# Designing a minibinder for an HTH gntR-type domain-containing protein

A phenylalanine is the only aromatic residue in this site on an HTH gntR-type domain-containing protein. It sits on a strand, while most of the site consists of loops. The binder is a helical miniprotein of 82 residues.

Target sequence: MIEYRIDKRSGVATYMQIIQQTRQALRLGLLVPGDRLPTAREVVEATAVNPNTVLKAYRELEREGLVEAKRGLGTFVRRSLATAQTAPGSPLRLELAAWMDRAHHAGLSREDVDALYGDVREERYPTGEGQF

Starting binder: SKKEDEKLRRKIIASIKEIKKLMKKYKDDEDIVRLLDYYIDLLEGVLKNYSGPAGALNYRILIKDFEKKLAKLEKRAAKEKQ

Structure prediction before any mutation:
């Protein structure tokens, strides 16, 4: 079951954070077709967000064709965003993990890794890709 | 090696064929059909892009994940009929 992590200080609307995290899970293959999303109640219990916020996020995901509400059964993943390159077991994931191991052994902190990643990402994927 | 790569390719092709047979078996279950199609696409991606130990590891992870997810949907479908 996907676990949403809400940061009320981020400046990103709560419903958008749910959408972005759902899309990320779909892109990484952590959610696959047929998986059930948590109910609005389950999300409220985990995050203390308003249930209408959860439903708003789910309606937008459904509008995009990513999920499907089934009356009386819940909301289910309909379509994936993953490819062999982004799904679990990808060689690109393995390369990134190996790089992270080397960075850790070289003494880079979490903050150092974030800074380096962000700089290289901006170089390769420049401004206009900040939306999720 | 070339011989090991051909063995991997044969395994992936065989898995895709078996999943396509499951498509026929489950043709009326939209959730299962979507799941099967998803794993066919991923396995075709491995076949196209990867070889050697990395390709073999990717294949094993995908098959294990597929079997877990399919079993979950089969169990759910059986409960809905009761």

All structures and binding outcomes here come from computation, not measurement. Each candidate mutates the baseline, the best binder so far, and is compared with it.

## 1. K72H

How does histidine fare in place of a helix 3 lysine?

Prediction: K72H comes out about level and is not kept. The lysine only grazes target D35, and histidine makes no lasting contact, so there seems little to lose.

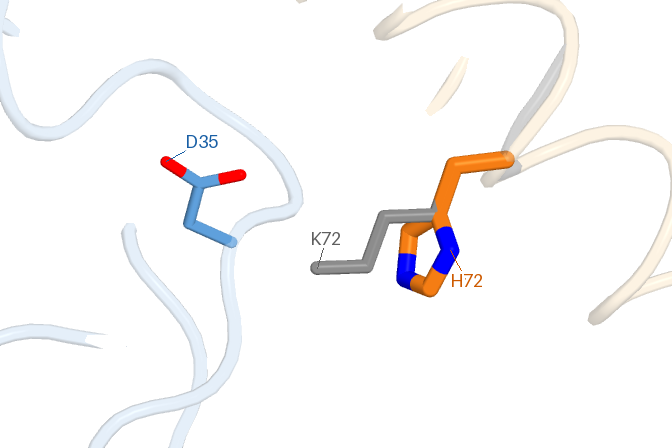
K72H near target D35, with the old side chain gray, the new one orange and target residues blue. Each close-up shows one of several predicted models, with close polar atoms joined by dashes; some don't hold up in repeat predictions, and the text doesn't count them.

## 2. Y39N + I61L

What follows from asparagine in helix 2 and leucine in helix 3?

Prediction: The pair comes out behind. Position 39 loses a faint contact with target V32. Binder I61 rests on target P88 and G89, whereas leucine, branching farther from the backbone, reaches only G89. Either loss could matter.

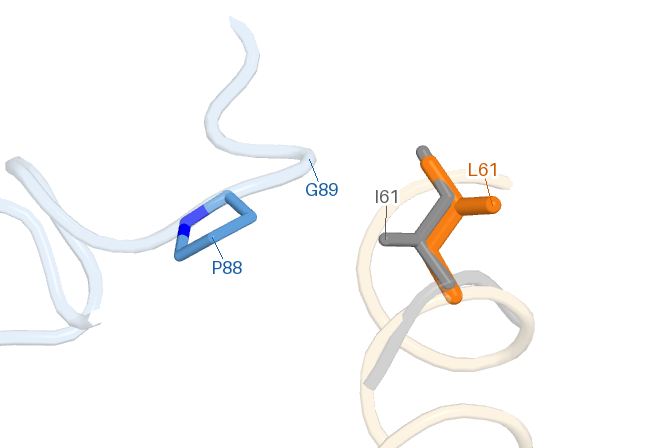
I61L with target P88 and G89.

## 3. D31K + K69E

What if one charge is reversed in each of helices 2 and 3?

Prediction: This candidate falls far behind, with no reliable binding pose. In the baseline, binder D31 forms a salt bridge with target K70, while binder K69 pairs with target D35 and lies against V32. The reversals probably turn both attractions into repulsions.

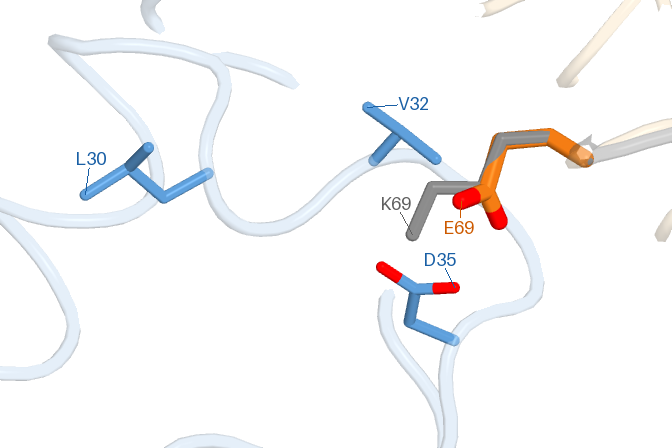
K69E overlaid on the earlier pose, with target L30, V32 and D35.

## 4. R34T

How does threonine compare with arginine in helix 2?

Prediction: R34T comes out behind. Arginine bridges to target E68 and lies along target R78 despite their shared charge. Short, neutral threonine rests on target P33 instead. Binder E30 also stops facing the like-charged target E68, but that apparently does not compensate.

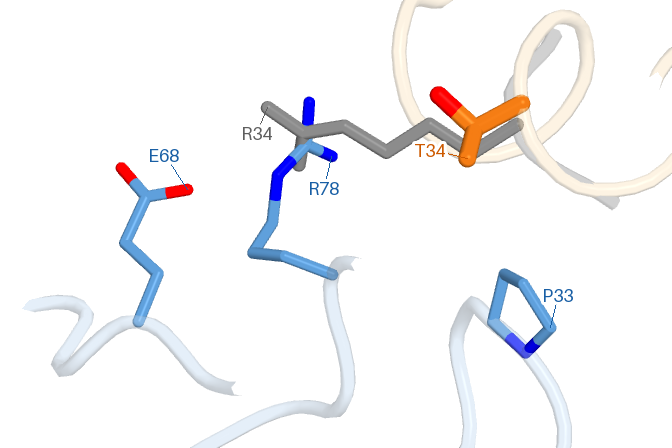
R34T with target P33, E68 and R78.

## 5. L42A + L62H

What happens when two leucines become alanine and histidine?

Prediction: Together they land far behind, and no pose is dependable. Binder L42 in helix 2 sits against target T83 and A87, while binder L62 in helix 3 just brushes target P88. Lost nonpolar packing at 42 is a plausible cause, though neither mutation is tested alone.

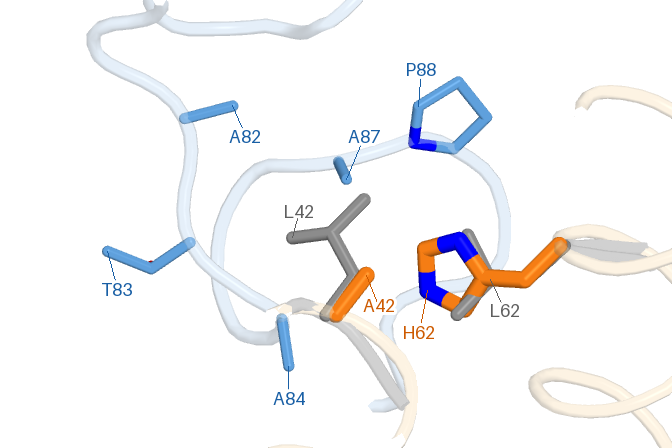
L42A + L62H overlaid on the earlier pose, with target A82, T83, A84, A87 and P88.

## 6. N49R

What does arginine do at the end of helix 2?

Prediction: N49R comes out far behind, leaving the binder's placement uncertain. The asparagine only skims target Q85, so lost contact hardly explains the result. Arginine's length or charge may be unwelcome here.

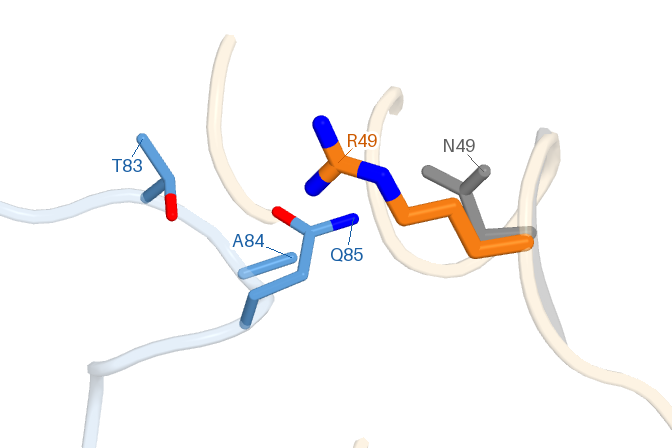
N49R overlaid on the earlier pose, with target T83, A84 and Q85.

## 7. L42E + V46A

How do glutamate and alanine fare a turn apart on helix 2?

Prediction: They end up far behind, without a convincing pose. Glutamate would bring a charge to target T83 and A87, which offer no countercharge. Binder V46 has only marginal contact with target A84, but its replacement may contribute too.

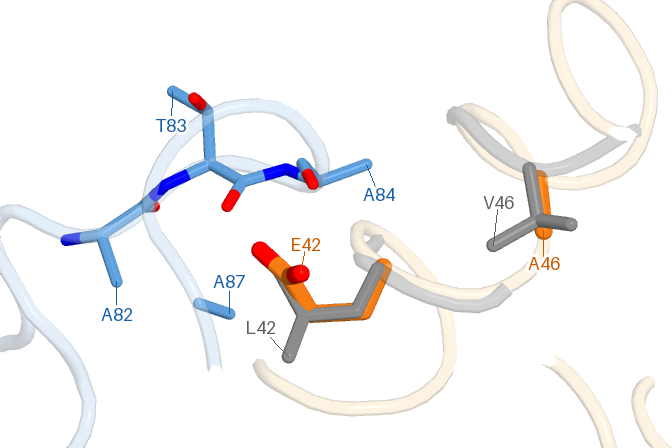
L42E + V46A overlaid on the earlier pose, with target A82, T83, A84 and A87.

## 8. R34L + Y38H

What comes of placing leucine and histidine in helix 2?

Prediction: The baseline stays ahead. Leucine touches target P33 and R78 but cannot form the salt bridge to E68. Histidine keeps the tyrosine's contacts with target V32, P33 and S80, yet misses A82. Both losses may count.

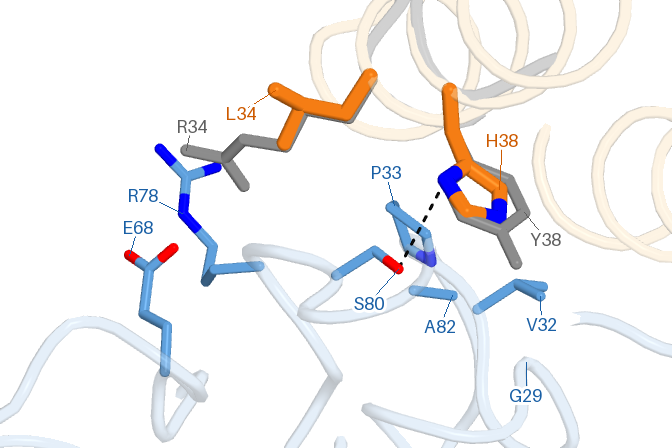
R34L + Y38H with target G29, V32, P33, E68, R78, S80 and A82.

## 9. L42Q

How does a neutral, polar side chain do at position 42?

Prediction: L42Q comes out behind. Glutamine trades packing on target T83 and A87 for hydrogen bonds to the target backbone at A82 and A84. Binder L35 also loses target V32, and binder Y38 loses target A82, suggesting that the new bonds come at the expense of the helix's fit.

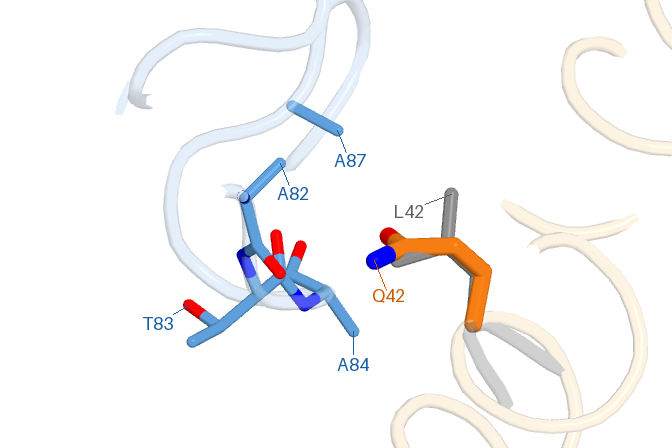
L42Q with target A82, T83, A84 and A87.

## 10. R34G

What if position 34 has no side chain?

Prediction: R34G finishes behind. Glycine scarcely meets target P33, gives up E68 and R78, and may loosen the helix. All three replacements here lack the bridge to target E68, which points to its value.

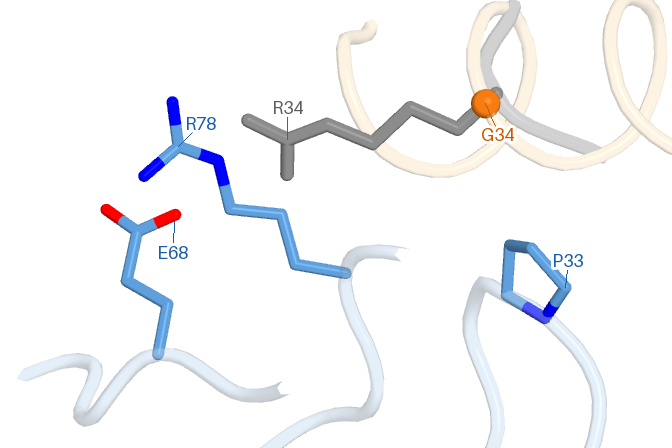
R34G with target P33, E68 and R78.

## 11. Y38H + R76K

How does histidine at 38 combine with lysine in helix 3?

Prediction: The combination drops far behind, with no trustworthy pose. Binder R76 hydrogen-bonds to the backbone of target G34 and lies against target F76. Lysine keeps the charge but lacks arginine's flat tip. Y38H still allows a pose in candidate 8, hinting that R76K adds harm, though it is not isolated.

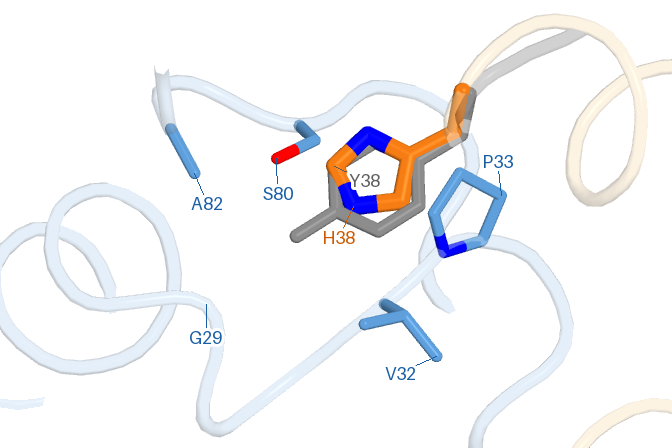
Y38H with target G29, V32, P33, S80 and A82.

## 12. Y38V

How does valine compare with the helix 2 tyrosine?

Prediction: Y38V comes out far behind, and the binder finds no clear placement. Tyrosine spans target V32, P33, S80 and A82, linking two loops. Valine is probably too small for that, and even histidine covers only part of the patch.

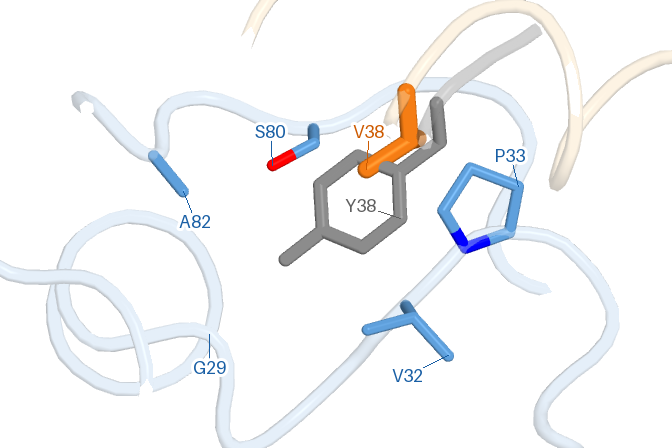
Y38V with target G29, V32, P33, S80 and A82.

## 13. D31H + N49H

What do two histidines in helix 2 bring?

Prediction: The pair comes out ahead and becomes the baseline. Binder H31 gives up the salt bridge to target K70 but sets its ring against G34, K70 and F76. Binder H49 turns a glancing contact with target Q85 into a hydrogen bond. New salt bridges also join binder E30 to target K70 and binder K72 to target D35. The gain cannot be assigned to either mutation alone.

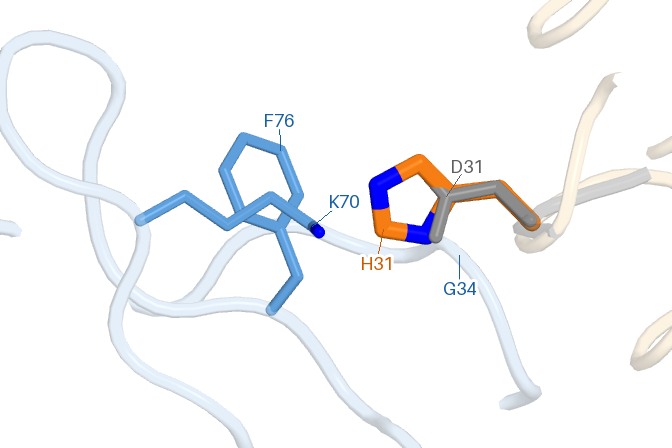
D31H with target G34, K70 and F76.

## 14. N58Q

What does lengthening a helix 3 amide by one carbon do?

Prediction: N58Q moves ahead and joins both histidines in the baseline. Asparagine rests on target G89 and P91. Glutamine keeps G89 and hydrogen-bonds to the target backbone at A84 and P88, probably thanks to its extra reach. The gain comes despite binder K72 losing its bridge to target D35.

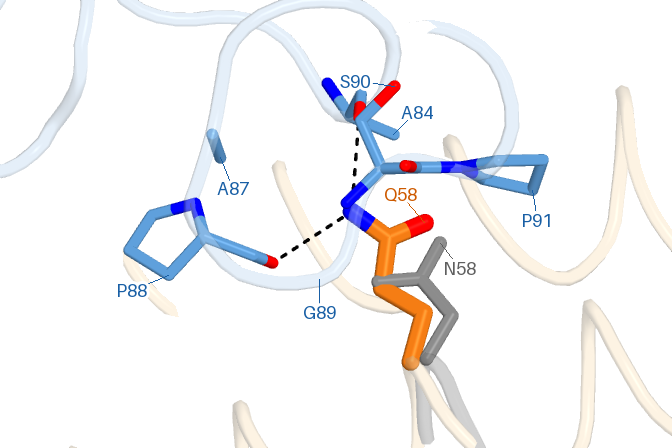
N58Q with target A84, A87, P88, G89, S90 and P91.

## 15. L35H

How does histidine fare at position 35 of helix 2?

Prediction: L35H comes out behind. Leucine's nonpolar contact with target V32 gives way to a hydrogen bond with the backbone of target P33, and binder H31 loses target G34. As with L42Q, the bond seems worth less than the packing it displaces.

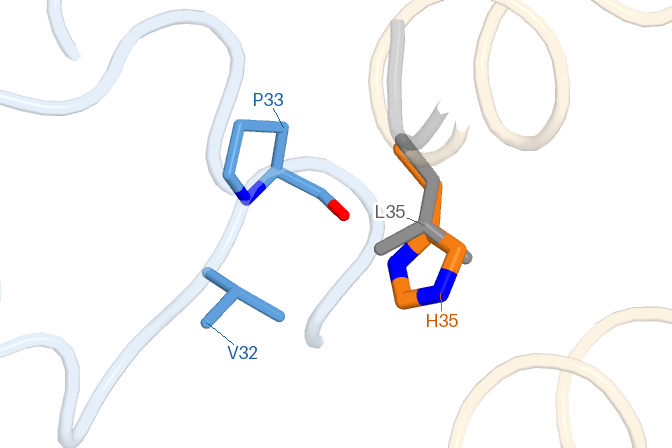
L35H with target V32 and P33.

## 16. L42F

What happens with an aromatic ring at position 42?

Prediction: L42F falls far behind. Phenylalanine keeps target T83 and A87 and adds A84. However, binder Q58 loses its hydrogen bond to target P88, and binder I61 loses target G89. The bulkier ring may nudge this target loop away from helix 3.

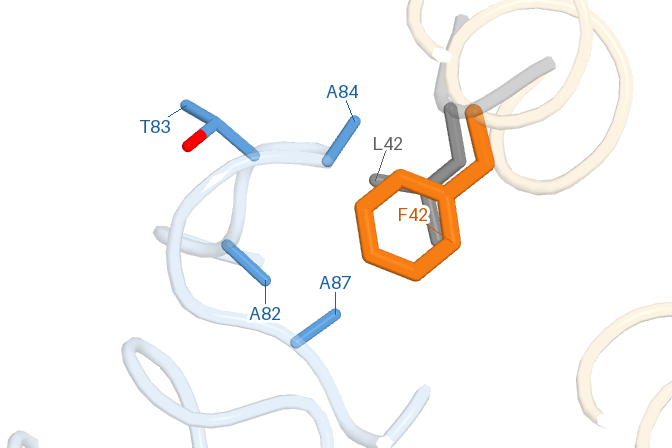
L42F with target A82, T83, A84 and A87.

## What does this target want from a binder?

The best design is candidate 14, carrying D31H + N49H + N58Q. It comes out far ahead of the start in the prediction, with a confidently modelled interface.

Final binder: SKKEDEKLRRKIIASIKEIKKLMKKYKDDEHIVRLLDYYIDLLEGVLKHYSGPAGALQYRILIKDFEKKLAKLEKRAAKEKQ

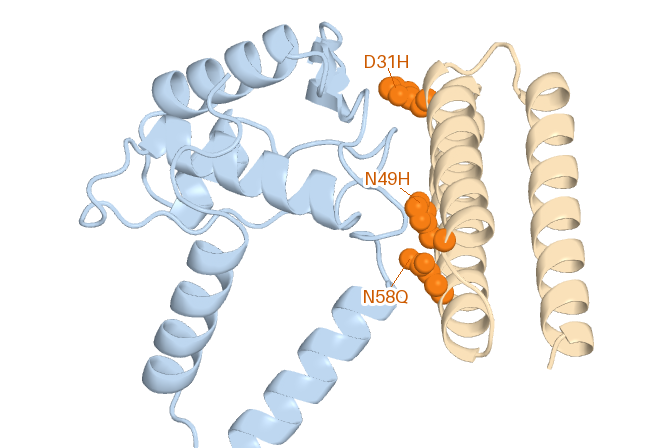
The final complex, with the target pale blue, the binder pale orange and side chains that differ from the start as orange spheres.

On helix 2, the predictions favor a broad aromatic side chain at 38, between the target's loops, and leucine-sized nonpolar groups at 35 and 42, against target V32 and the T83 and A87 patch. Position 34 appears to need a long, positive side chain that reaches target E68. Histidines at 31 and 49 are favored as a pair, one packing by target F76 and the other bonding to target Q85.

On helix 3, the predictions favor glutamine at 58 to reach the target's loop backbone. Binder I61, K69 and R76 look worth keeping for their packing, salt bridge and hydrogen bond, though each is changed only alongside another mutation.

The predictions argue against shrinking 38, enlarging 42, placing arginine at 49, or reversing the charges at 31 and 69 together. New hydrogen bonds appear to help where they add to the existing fit, but not where they replace leucine's packing.